Nanobody variants against the chromophore lyase CpcS/CpeS

The target is the cyanobacterial chromophore lyase CpcS/CpeS: MDIVKFLENTAGKWFSQRTTHYLTTAKSQAGHSNLEIEFLASGDPAITHLCQQLTQNPAAVLCGLRIHQDSRLEGDSLAYTGSTVMVVVGDNTGQGRLLSQTQGLAPTRGVYHLVDEVLTVITEDGSMRAEEQFWFANPNLRMRTSILKADDQVQMTSFCSEIRMGMRRPPQE

The starting nanobody, numbered sequentially rather than by an antibody scheme: QVQLVETGGGLVQPGGSLRLSCTASGFDVGYLRVTWYRQAPGKQRELVAVIVGFHGGHNYTDSVRGRFTISRDNTKNMVYLQMNSLKPEDTAVYYCNVPGSDSWGQGTQVTVSS

Predicted starting complex, target first:
């Protein structure tokens, strides 16, 4: 499947369960999120806005996502939220550039590649590098791994399983 | 052991502003869950604001929502708490913390004199 179809399949409401390992402190933490993910066509004003901030020609954008999360970590008294716009740029060959911005933060740049139905996203911000992988085990179950590095030293790893919510028909494999 | 350094506190008048900074030596904080807490004299330490993960989800306790803004700059390895419209009730020692830290730093004193 191509990157546009992959991101179309990502849209929907999801329940995400995450386990994170903090290597610098040798601790782990569980958490969960309610995700609401909207597919953005290349003409969406949110895409145009992000392109302007990064001096990206919006005509080169394939599509994007708006990702709203409502999350809680084990042991925390306060849930947290985030709203992220991300866009993919390229010629639909299975690789290209990725732009991303979470509300209240500076935008970031990265690259993506889609190989054997696994999406790899690599994002850099300062000395930090995130290497993330996404794949569908079936249409209603998405898997995600993350490795965060600082100066080539792994600082954190995480694993998520994400289940599609709100379906009117039985999920199909 | 992981410790964080808080800076930027001071004495201000009501309605004033301060920006607090949080960083650590020897590792980056920009992908971690970073939480600001404060402790006023004779009170328990309370959560103020949180920023989470590389993509930056955040939240605030109700008493500071709309006045305080948590942010970060990964090129400087800094997490900030911008505090505007300060009130005497905001007087406290402010601390930042991350998952797996078993100890608190010295914090930074914020005093809002009426």

All structures and binding outcomes here are computed predictions, not measurements.

The first variant combines Y31D in CDR1 with V52L in CDR2. Y31 packs against target M128, L148 and Q155, hydrogen bonding to the last, while V52 rests on target Y80. Predicted binding is reduced. No reliable pose emerges, so lost aromatic packing and crowding by leucine are only possible explanations.

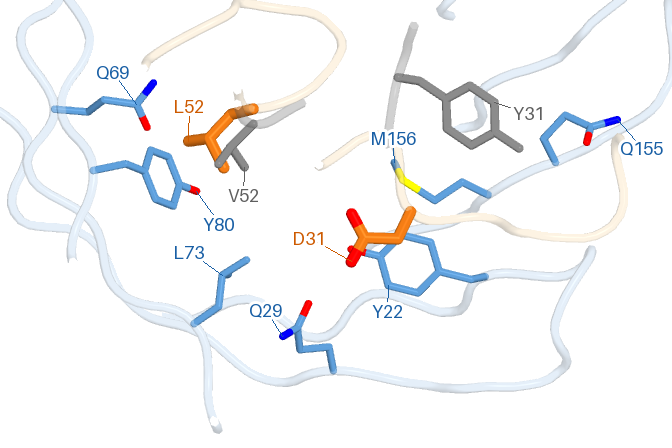
Y31D and V52L overlaid on the earlier pose near target Y80 and Q155, with old side chains gray, new ones orange and target residues blue. Throughout, dashed lines are the polar contacts of just the one model drawn; some don't hold up in repeat predictions, and the text doesn't count them.

Again from the starting design, Y31L replaces the same tyrosine, and G56D replaces a CDR2 glycine that grazes target T102 and L105. This variant ranks lower, with no dependable pose. Hydrophobicity alone may not suffice at 31, but the aspartate could equally be responsible.

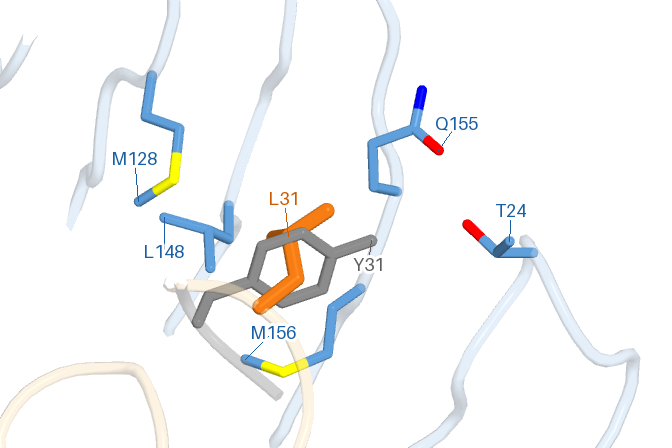
Y31L near target M128, L148 and Q155.

Next come R33I and I51F. R33, in CDR1, lies against target L73 and forms a salt bridge with D76; I51, in CDR2, touches target L105. Predicted binding is reduced, and the pose is uncertain. Losing the charge pair is one plausible cost, adding a bulky ring another.

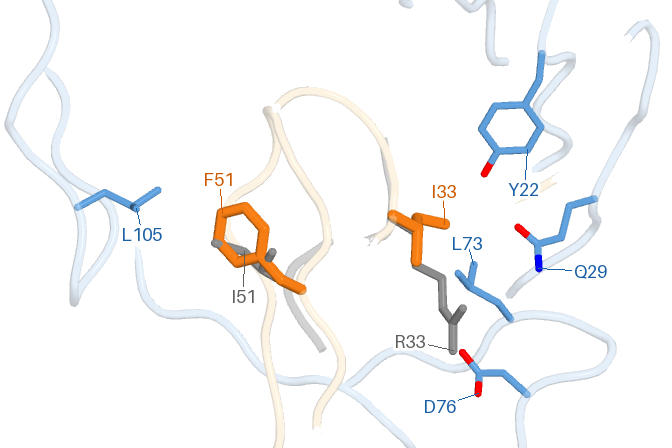
R33I and I51F near target L73, D76 and L105.

D28T changes a CDR1 aspartate that hydrogen bonds to target S127, packs against M128 and A150, and sits near the negatively charged D151. Predicted binding is improved, and the replacement is kept. Threonine retains the packing without the S127 bond, while binder Y31 gains a hydrogen bond to target D125. Relief of charge repulsion probably explains the gain.

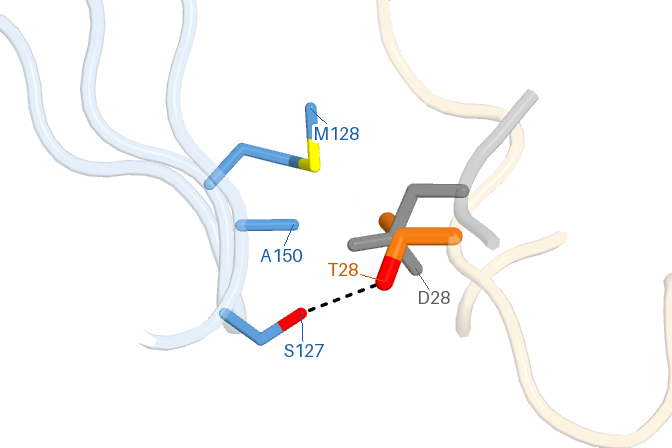
D28T beside target S127, M128 and A150.

H58P alters a CDR2 residue whose backbone hydrogen bonds to that of target T81. Predicted binding is essentially unchanged, so histidine stays. Proline, which has no backbone NH, loses the bond and only brushes target Q103. Binder G57 pairs with T81 instead, which may compensate.

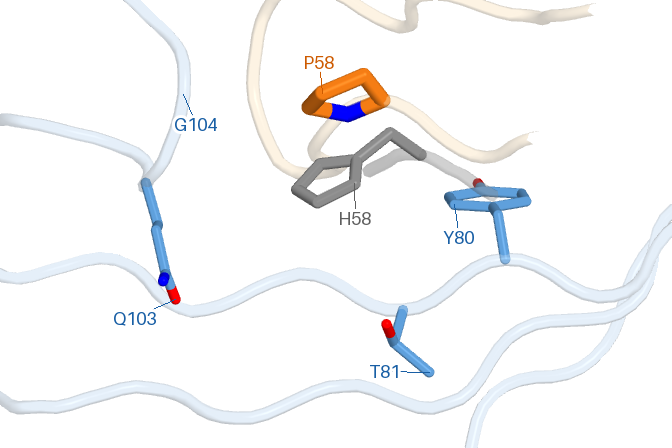
H58P near target T81 and Q103.

H58I replaces the same histidine bonded to target T81. The variant ranks higher and becomes the best design so far. Isoleucine preserves the backbone bond and adds packing against target Q103. Its branched side chain favors an extended backbone, which probably suits pairing with a target strand.

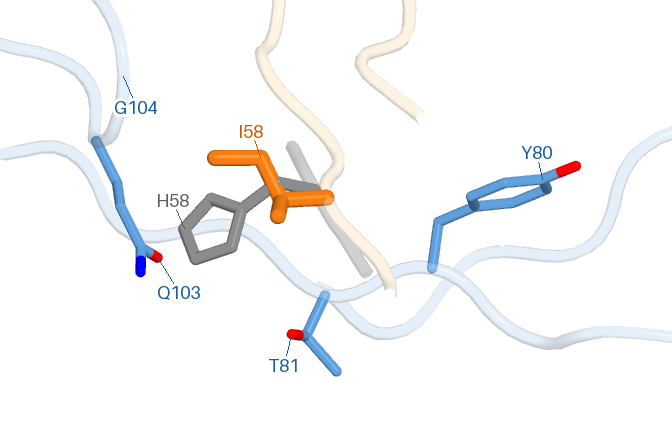
H58I near target T81 and Q103.

F54I and H55N change neighbors in CDR2. F54 packs against target A130, E132 and L148. H55 hydrogen bonds to target E132 and R144 and, through backbone, to Q69. Predicted binding is reduced. I54 scarcely reaches A130, and N55 has only backbone bonds, to target Q69 and T102. Either the lost ring packing or the lost polar contacts could account for this.

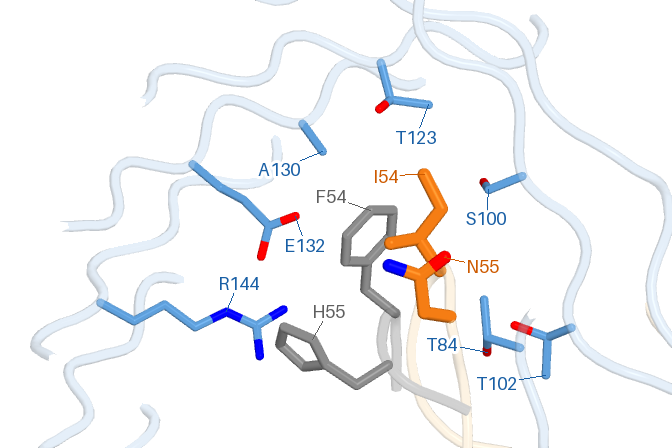
F54I and H55N near target A130, E132 and R144.

H55N is now paired with G30N, which replaces a CDR1 glycine lightly touching target M128 and Q155. The variant ranks far lower and has no trustworthy pose. Both variants containing N55 fare poorly, but neither isolates it, and position 30 may need glycine's flexibility.

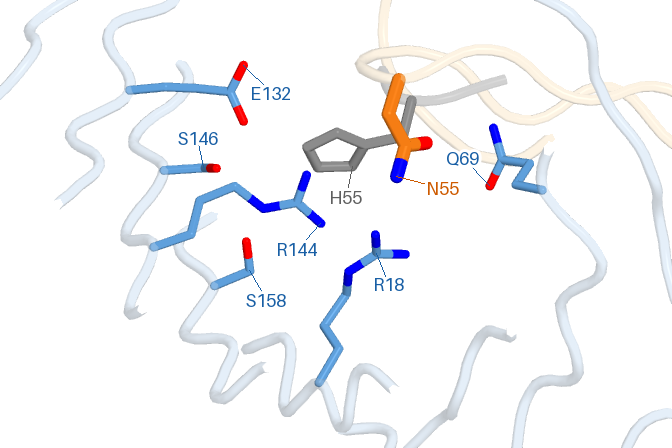
H55N near target Q69, E132 and R144.

R33E reverses the charge that pairs with target D76, while G57Y enlarges a CDR2 glycine skimming target Q69, Y80, T81 and G82. Predicted binding is reduced. Y57 packs against Q69, T81 and G82 and hydrogen bonds to Q69. E33 bonds to Y80 but places its negative charge near D76, a repulsion that may outweigh the new contacts.

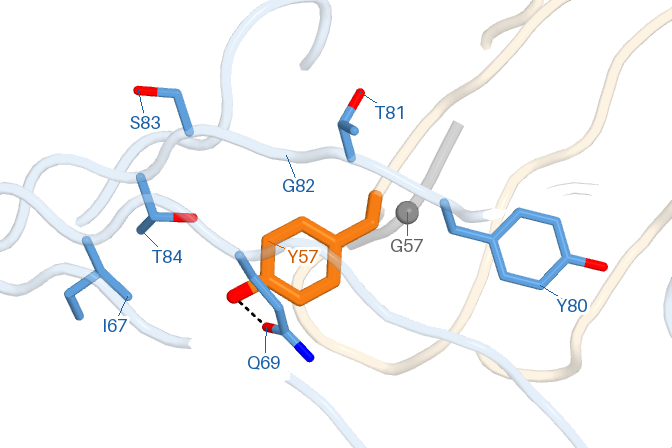
G57Y beside target Q69, T81 and G82.

I51Q and P99G replace residues that now make only glancing contact, I51 with target G104 and P99, in CDR3, with target T25. Predicted binding is improved, and both carry forward. Q51 lightly touches the target's Q103 to L105 loop, G99 has no lasting contact, and binder R33 gains a hydrogen bond to target Y80. These contacts do not clearly explain the gain.

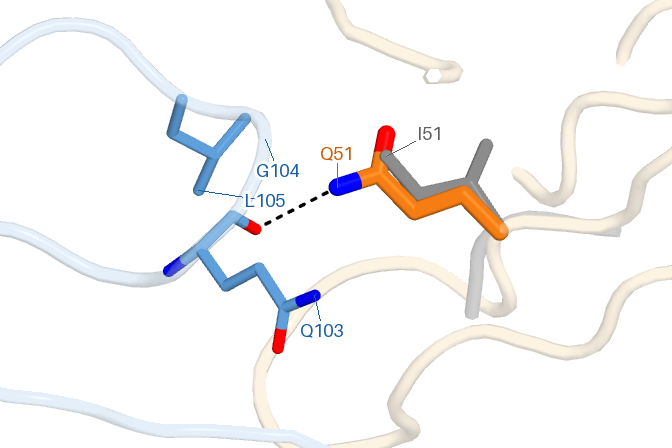
I51Q beside target Q103, G104 and L105.

The next variant combines H55D and S101D. H55 lies against target R18 and R144, hydrogen bonding to the latter; S101, in CDR3, has no stable target contact. It ranks higher, and both replacements are kept. D55 forms salt bridges with both arginines and retains the backbone bond to target Q69, while D101 stays out of contact. Charge complementarity is the likely reason, and neutral asparagine could not supply it, though D55 is not tested alone.

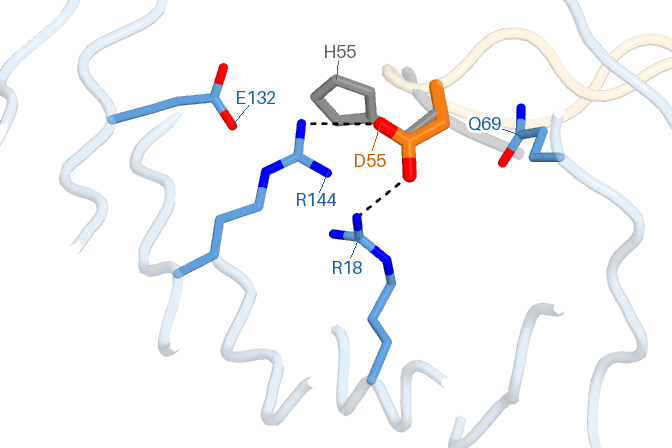
H55D near target R18, Q69 and R144.

I58N replaces the isoleucine that pairs with the backbone of target T81 and packs against Q103. Predicted binding is sharply reduced. The backbone bond survives, but the Q103 packing goes, as do contacts from binder R33 and N59 to target Y80 and from binder Q51 to Q103. Since proline was tolerated earlier, the T81 bond alone cannot explain this position; a nonpolar side chain may help seat the surrounding residues.

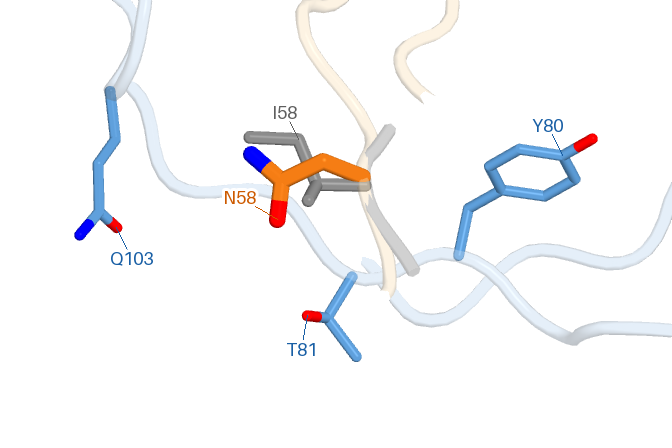
I58N near target Y80, T81 and Q103.

L32N changes a CDR1 leucine resting on target Q155, and G57L changes the glycine that grazes target Q69, Y80 and T81. Predicted binding is improved, making this the best design so far. N32 hardly touches Q155, whereas L57 packs against target Q69, S71 and Y80. Binder Q51 now bonds to the backbone of target G104 instead of Q103. Leucine plausibly fills space that glycine left empty, as tyrosine also did, although N32 may contribute.

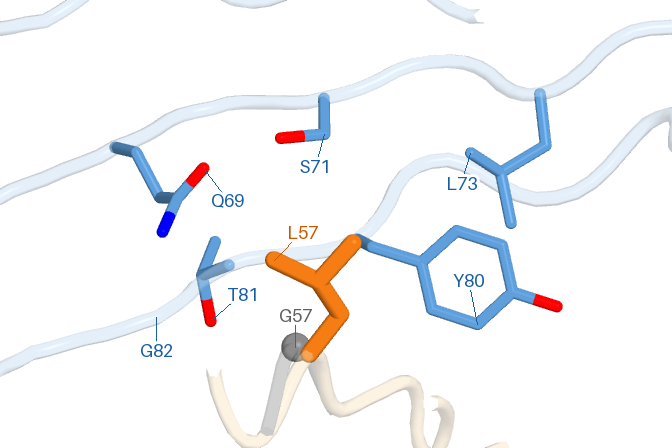
G57L beside target Q69, S71 and Y80.

V50Y enlarges a CDR2 valine packed against target L78 and Y80. The variant ranks far lower. Tyrosine touches the same residues, but binder framework residue L47 loses its contact with L78. The rigid ring is probably too bulky for this spot.

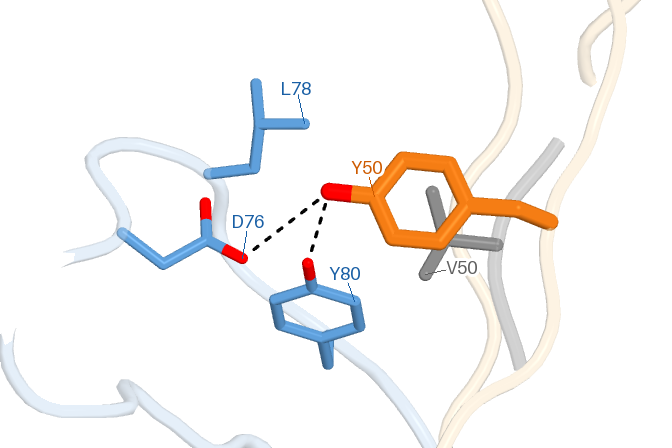
V50Y beside target L78 and Y80.

Q51R and V52A are made together. Q51 hydrogen bonds to the backbone of target G104, and V52 packs against target L73 and Y80. Predicted binding is greatly reduced, and no convincing pose is found. Arginine may fit poorly against the loop, or valine may be the right size at 52, since the earlier variant with leucine there also ranked lower.

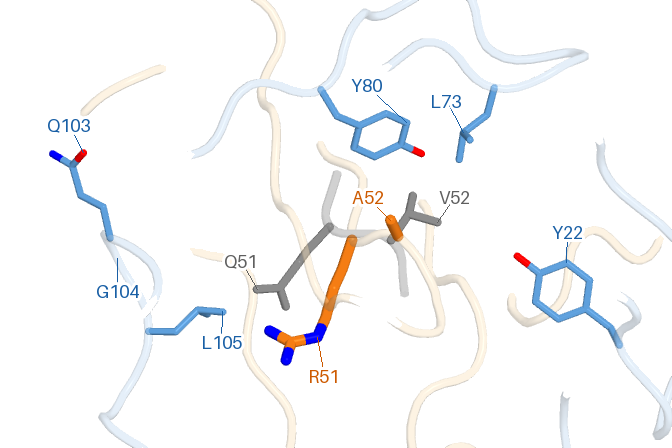
Q51R and V52A near target L73, Y80 and G104.

Y31W replaces the tyrosine that now packs against target L105, M128 and L148 and bonds to D125, while V50M replaces the valine on target L78 and Y80. Predicted binding is about the same, and neither is kept. W31 spreads across target M128, A130, L148, K149, Q155 and M156, and flexible M50 retains valine's partners. However, binder R33 loses its bonds to target D76 and Y80, and binder Q51 its bond to G104. Gains and losses may cancel.

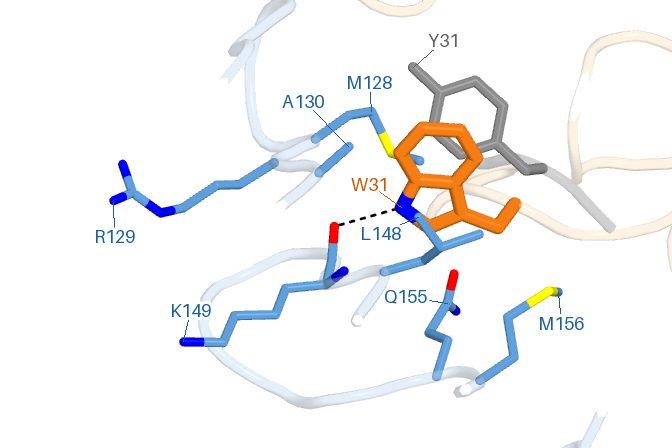
Y31W among target M128, L148, K149 and Q155.

Q51I restores the original isoleucine in place of the glutamine bonded to target G104, and L57A shortens the leucine on target Q69, S71 and Y80. This variant ranks far lower. I51 makes no persistent contact, A57 reaches only Y80, and binder I58 no longer packs against target Q103. The result supports the value of Q51, L57 or both, without separating them.

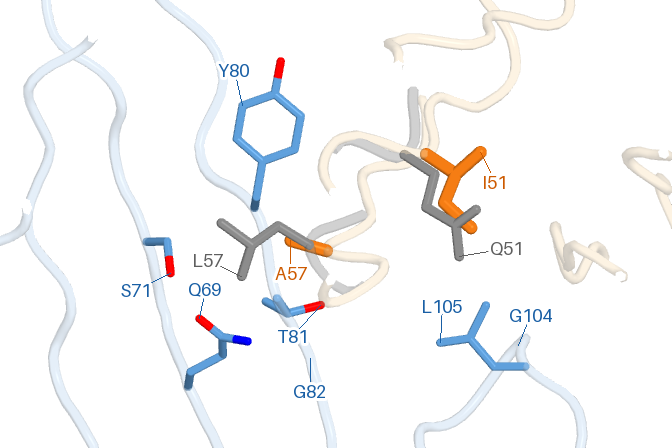
Q51I and L57A near target Q69, S71, Y80 and G104.

The best design overall carries D28T, L32N, I51Q, H55D, G57L, H58I, P99G and S101D. Its predicted binding is greatly improved over the start, and its interface is modelled with confidence.

Its sequence is: QVQLVETGGGLVQPGGSLRLSCTASGFTVGYNRVTWYRQAPGKQRELVAVQVGFDGLINYTDSVRGRFTISRDNTKNMVYLQMNSLKPEDTAVYYCNVGGDDSWGQGTQVTVSS

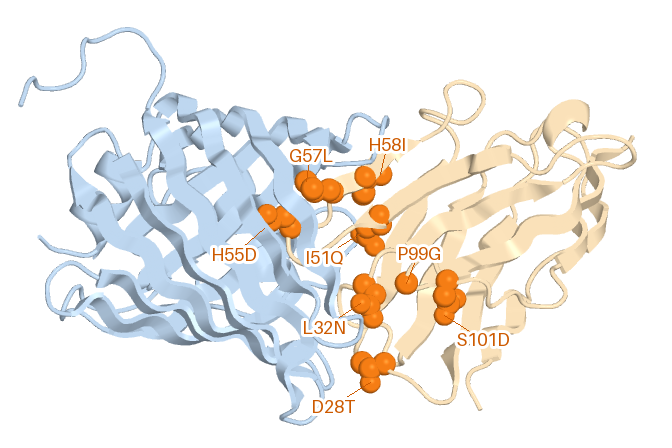
The final complex, with the target pale blue, the binder pale orange and side chains that differ from the start as orange spheres.

The predictions favor an interface carried mainly by CDR2, supported by CDR1 and the framework, with little direct help from CDR3. Around target L73, L78 and Y80, they favor modest hydrophobic side chains: valine at binder 50 and 52, and leucine at 57, which also reaches target Q69 and S71. Isoleucine at 58 combines backbone pairing to target T81 with packing on Q103, and glutamine at 51 reaches the backbone of target G104. Aromatic residues at binder 31 and 54 suit the patch formed by target M128, A130 and L148.

The favored charges complement the target: arginine at binder 33 for D76, aspartate at 55 for R18 and R144, and neutral threonine at 28 near D151. The clearest things to avoid are tyrosine at 50, asparagine at 58 and aspartate at 28. Paired replacements also argue, less firmly, against removing the rings at 31 and 54, losing the positive charge at 33, putting asparagine at 55, resizing 52 or shortening 57.